# Designing a minibinder for a Kwoniella GAF domain-containing protein

The target, a GAF domain-containing protein from Kwoniella: MAQAPPTQISRPDVSAPNPPVFDDIAQKSKEAFDYVDLTILQWIDERHALKRIYSTAPENYPVGGEKIMTKGAPWPETVVKRHEPYASYDTEELQATYVDTPYLTAMGVHQCICVPIFDKSGNTVAALNFLGAKDQWDQSIIPGMQELAKAQGTDAFNRFIASR

The starting binder, 78 residues with three helices: SSSDDAEKMKEIFKEMLQNMLKELMQELADDDIDDDDRDFIYEMIERILELLQMLDDDNVNDASFLQKIIRQFPQFFA

Here is the predicted structure of the unmutated complex.
Amino acid sequence: MAQAPPTQISRPDVSAPNPPVFDDIAQKSKEAFDYVDLTILQWIDERHALKRIYSTAPENYPVGGEKIMTKGAPWPETVVKRHEPYASYDTEELQATYVDTPYLTAMGVHQCICVPIFDKSGNTVAALNFLGAKDQWDQSIIPGMQELAKAQGTDAFNRFIASR
Amino acid sequence: SSSDDAEKMKEIFKEMLQNMLKELMQELADDDIDDDDRDFIYEMIERILELLQMLDDDNVNDASFLQKIIRQFPQFFA
């Protein structure tokens, strides 16, 4: 698998608008889970990278940019390889995963639950990244988040890809 | 006040940039990284050091300017 040149991945598309194909899943997710913020991340397998493609708070988390993931890092091992959610339920767990934890906690975010969106073959192609307040969720929320990703995420992502 | 908000945001970004620097230095110590990744890590470190210097500038007191800093490194945010 060819690795993209590093300088290409440092060029975020900060002028790109939020794709409206995700507005409905974001609204339904807000009604169901009352997140602080939602981002949607595209998994780019050929570059082993994540790209934010939707944000409910683009002034804080703009659309664009690619995060190259380290081989063997817990997130891609869990979400991409094992097809499982990745959850951080407190500040210590956030700090272990996210370098921006000081920014997250300043914005009122103390939990992050990421659930995969699958293609027809069952491969992870994207993820819903739910940002939650302190003590907002425990593991009992995860099946509902997974069901929303299944019911709406795959179709929304396919429409996003088709509209590019 | 907006001055107090900007000062708090400076400290938050300073801590984030220091965390990023620490992670990049750890990755640089890995003997398995290829030359392209090593060059990218050096470039990122240089950019982080420049940003840390800018945050020490007494003229940086505007939250909108600090948001522009975030946009240079969107890949490091959740």

The target site consists mostly of loops, mixing nonpolar and aromatic residues (I9, P62, V99, Y103) with charged ones (R52, K67, D100). Every structure and binding effect here is computed, so each is a plausible estimate rather than a measurement. Each step modifies the best binder so far, called the working design.

## Step 1

Problem: Up, down or flat: where does F40→D/P74→D send predicted binding?

Solution: Down. The swaps replace nonpolar residues in helices 2 and 3 with acids. Neither binder docks reliably, so contacts cannot explain the decline. The starting design stays.

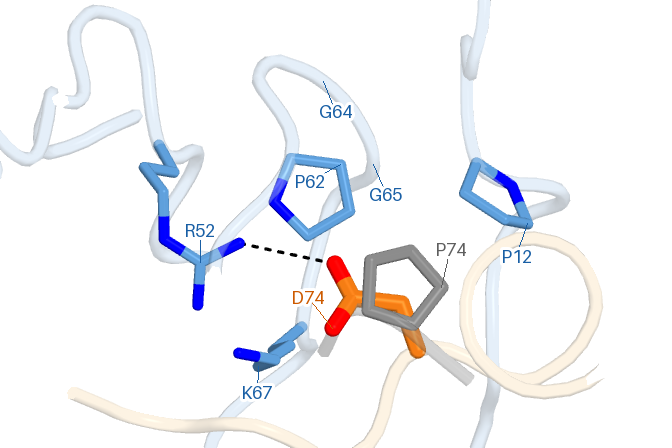
P74→D near target R52, P62 and G64, with the old side chain gray, the new one orange and target residues blue. The close-ups each come from a single predicted structure, whose polar contacts are dashed; the text counts only contacts that most of the models share.

## Step 2

Problem: How would binding shift with S3→K/F40→D?

Solution: It is predicted to strengthen, and both swaps are kept. The binder now docks, with D40 in helix 2 grazing target T7 and Q8, while K3 in helix 1 finds no lasting partner. Neither swap can take sole credit.

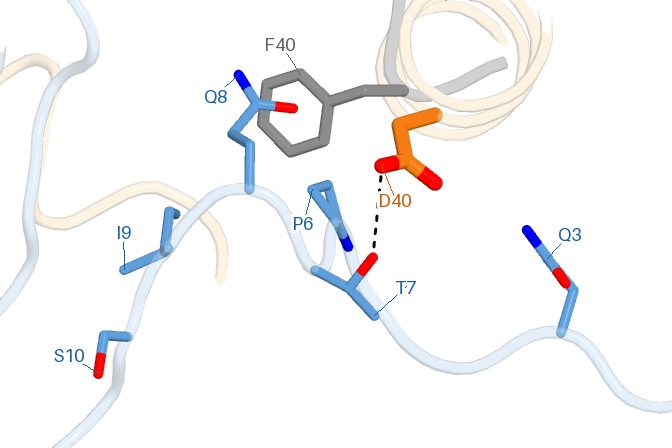
F40→D near target T7, Q8 and I9.

## Step 3

Problem: Might M20→V be expected to bind more poorly?

Solution: No; better binding is predicted, and the swap stays. In helix 1, methionine only brushes target V99, whereas valine packs against it, perhaps because a compact side chain fits more closely. The binder shifts: its F13 gains target Y103, while its M16 and L66 lose packing.

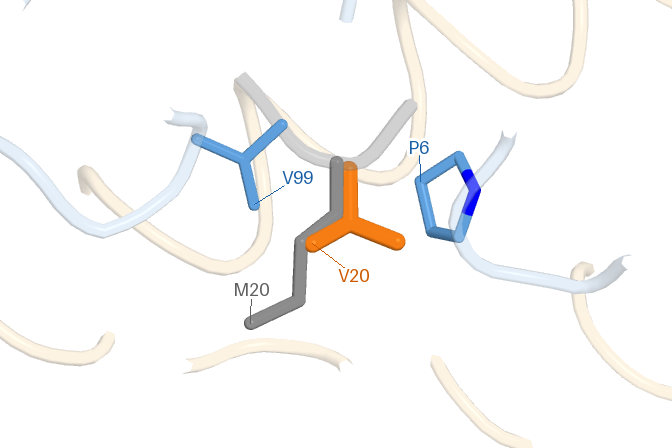
M20→V near target P6 and V99.

## Step 4

Problem: Does F76→L/A78→Y leave predicted binding better or worse?

Solution: Far worse, so both are dropped. Beforehand, F76 in helix 3 skims target V99 and D100, while terminal A78 packs against target Y98 and L104 and hydrogen-bonds through its backbone to R52 and D100. Afterward, no reliable placement emerges. Tyrosine may crowd the terminus, though neither swap is isolated.

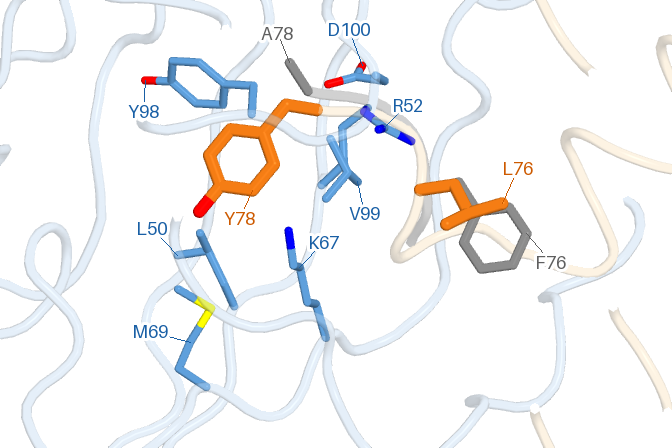
F76→L/A78→Y near target R52, Y98, V99 and D100.

## Step 5

Problem: True or false: Q75→P is predicted to bind less tightly than the working design.

Solution: True, so glutamine stays. Q75 rests against target K67; proline instead meets Y61 and Y103, with a backbone hydrogen bond to R52. The binder moves, losing its N19 hydrogen bond to target V99 and its F77 packing against target D100 and Y103. Proline may distort helix 3.

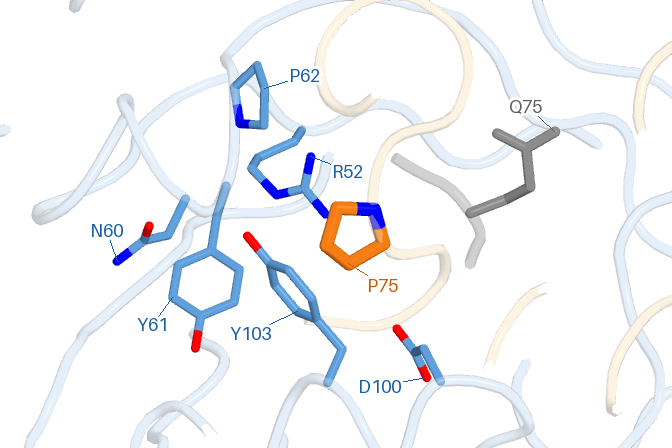
Q75→P near target R52, Y61 and Y103, with the old binder laid onto the new pose.

## Step 6

Problem: Is predicted binding up, down or flat with I70→L?

Solution: Flat, and isoleucine is retained. In helix 3, leucine keeps target Y103 but gives up P62. As the binder shifts, its M16 gains packing against target Y103 while its M9 and F13 lose theirs, a trade that may roughly balance.

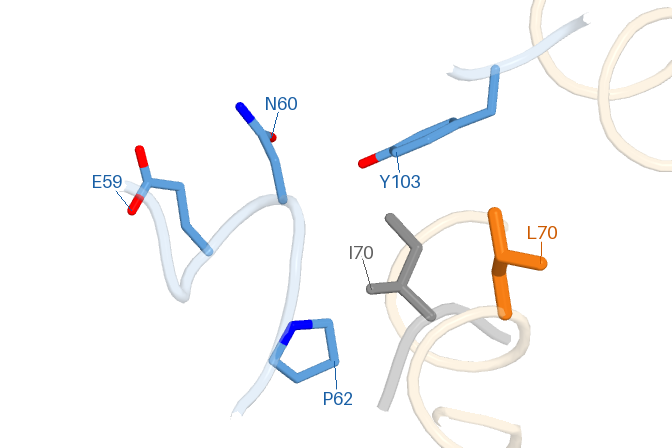
I70→L near target P62 and Y103.

## Step 7

Problem: How would binding shift with P74→D alone?

Solution: It is predicted to weaken sharply, and the swap is rejected. Proline lightly touches target R52, G64 and G65; with aspartate, docking becomes uncertain. Despite the nearby arginine, stripping water from a charge here may cost too much.

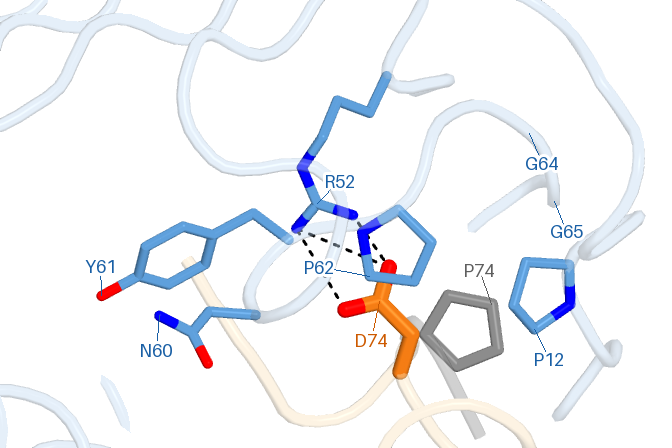
P74→D near target R52, G64 and G65.

## Step 8

Problem: Might N19→D bind more poorly?

Solution: Yes, much poorer binding is expected, so asparagine stays. N19 in helix 1 packs against target V99 and hydrogen-bonds to its backbone; the variant has no dependable placement. Aspartate has a similar shape but lacks the amide's hydrogen-bond donor, a likely cause.

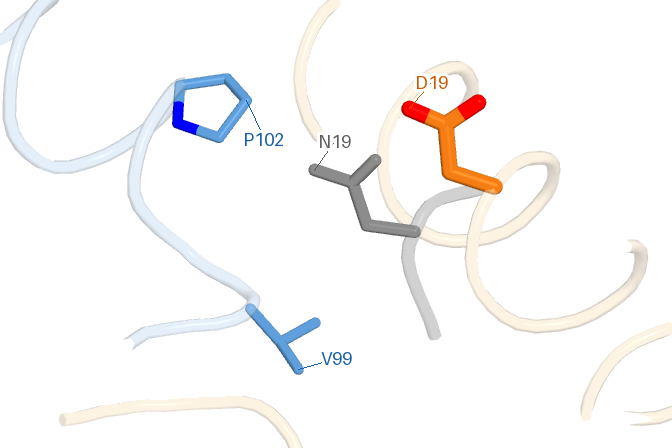
N19→D near target V99 and P102.

## Step 9

Problem: Is predicted binding better or worse after M16→L/A78→Y?

Solution: Much worse; neither swap is kept. In helix 1, L16 packs against target D100 as methionine does. Y78 reaches target L50 and K67 but loses alanine's backbone bond to R52, and the binder shifts. Both variants carrying Y78 fare badly, which suggests, without proving, that the terminus needs a small residue.

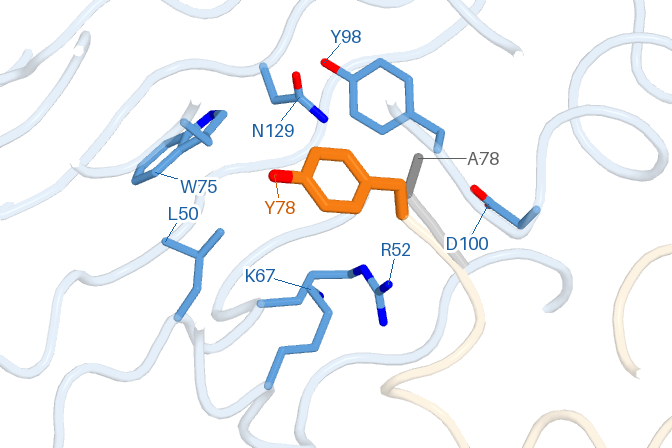
A78→Y near target L50, R52, K67 and Y98.

## Step 10

Problem: True or false: P74→S loosens predicted binding.

Solution: False; modelled binding tightens, and serine joins the working design. Proline's glancing contacts become packing against target P62 and a backbone hydrogen bond to R52. The binder resettles, shedding some packing while its E23 forms a salt bridge with target K67. Serine may free the backbone without introducing aspartate's charge.

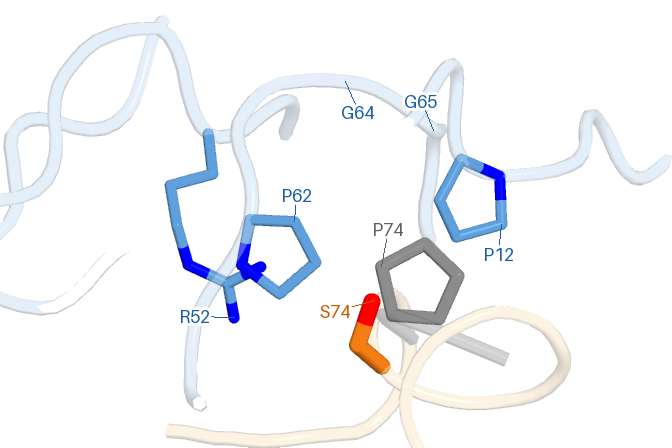
P74→S near target R52 and P62.

## Step 11

Problem: Up, down or flat: what does I12→L/D40→L do to predicted binding?

Solution: Down, steeply, so both are discarded. In helix 1, L12 keeps target P102 but loses Y103, while L40 trades light contact with target Q8 and I9 for packing against I68. The binder shifts and its N19 leaves target V99, which may outweigh the new packing.

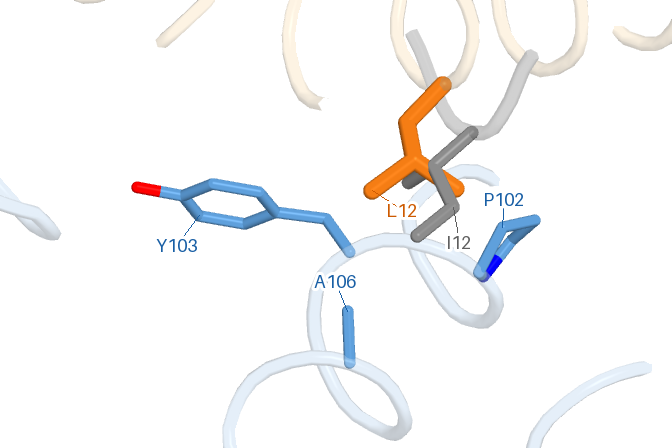
I12→L near target P102, Y103 and A106.

## Step 12

Problem: How would binding respond to D32→S/I41→F?

Solution: It is expected to strengthen, and both carry forward. Loop position 32, previously without a steady partner, now grazes target K71. In helix 2, F41 keeps target I9 and adds I68, plausibly because its ring reaches farther. Binder D37 gains a salt bridge to target R47, and binder D40 a hydrogen bond to target I9's backbone. The swaps' separate contributions are unknown.

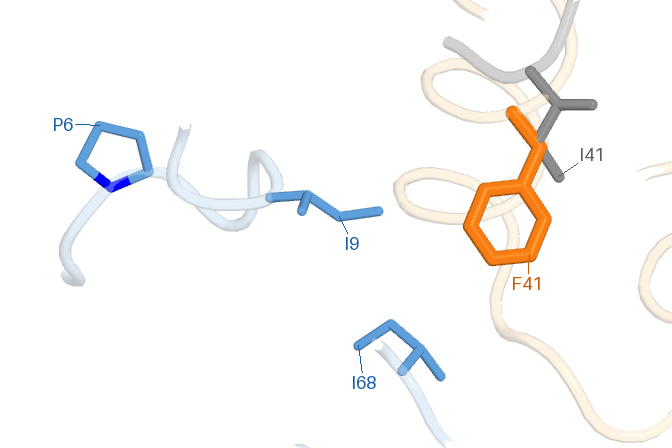
I41→F near target I9 and I68.

## Step 13

Problem: Should we expect poorer binding from D36→G?

Solution: No; predicted binding is similar, and aspartate stays. D36 in helix 2 has no steady contact and glycine merely brushes target T7, so little seems at stake.

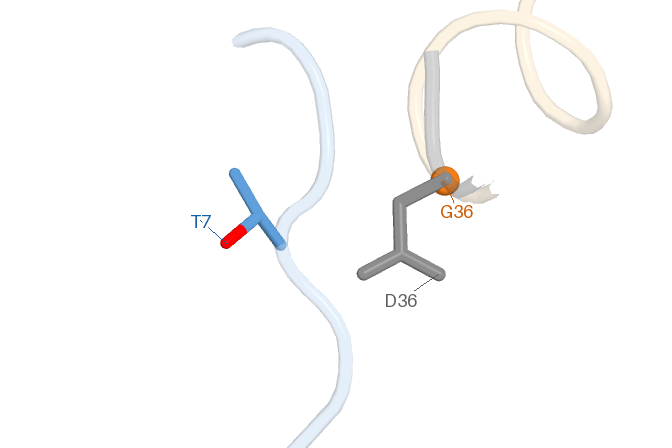
D36→G near target T7.

## Step 14

Problem: Does S74→D make predicted binding better or worse?

Solution: Far worse, so serine remains. Its contacts with target R52 and P62 give way to uncertain docking. As in step 7, the acidic side chain seems poorly accommodated.

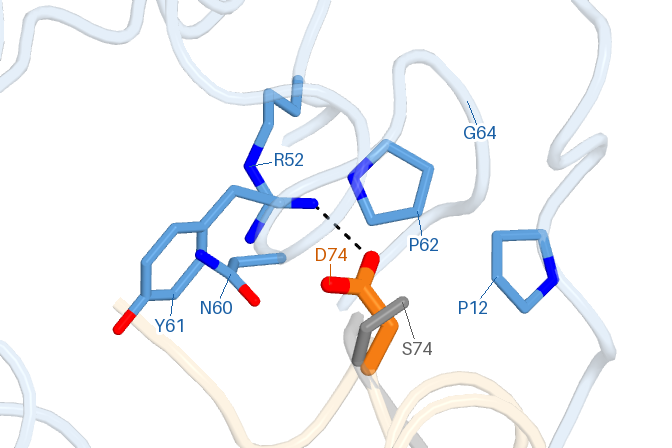
S74→D near target R52, Y61 and P62.

## Step 15

Problem: True or false: R71→H/Q75→N binds less tightly than the working design.

Solution: True, by prediction, and both are dropped. In helix 3, H71 packs against target V14, which arginine only skims. N75 keeps glutamine's packing and adds a hydrogen bond to target E66's backbone. However, binder D37 loses target R47, and binder I70 trades target P62 for Y103, possibly outweighing the local gains.

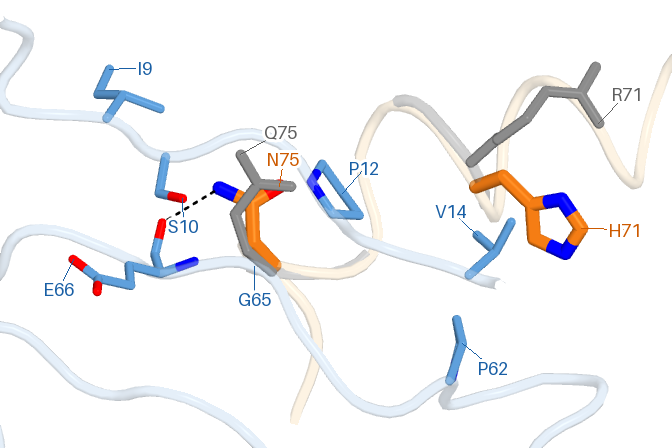
R71→H/Q75→N near target P12, V14 and E66.

## What this target wants

The best design comes from step 12, carries S3→K/M20→V/D32→S/F40→D/I41→F/P74→S, and is predicted to bind far better than the start: SSKDDAEKMKEIFKEMLQNVLKELMQELADDSIDDDDRDDFYEMIERILELLQMLDDDNVNDASFLQKIIRQFSQFFA

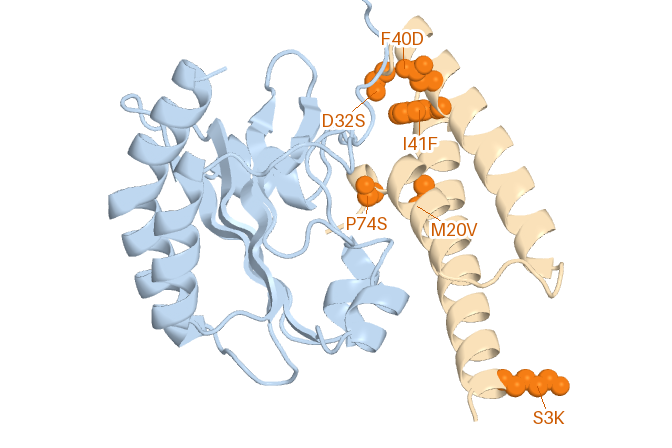
The final complex, with the target pale blue, the binder pale orange and side chains that differ from the start as orange spheres.

On binder helix 1, the predictions favor nonpolar M9, I12 and M16 around target P102 and Y103, with an amide at 19 and compact valine at 20 against target V99. On helix 2, they favor aromatic F41 against target I9 and I68. Binder acids E23, D37 and E43 pair with target K67, R47 and R11, respectively.

Near the binder's end, they favor small, neutral S74, glutamine at 75 and probably small A78, with the backbones of 74, 77 and 78 hydrogen-bonding to target R52. They argue against aspartate at 19 or 74, proline at 75 and, less certainly, tyrosine at 78 or leucines at 12 and 40, each tried only alongside another swap.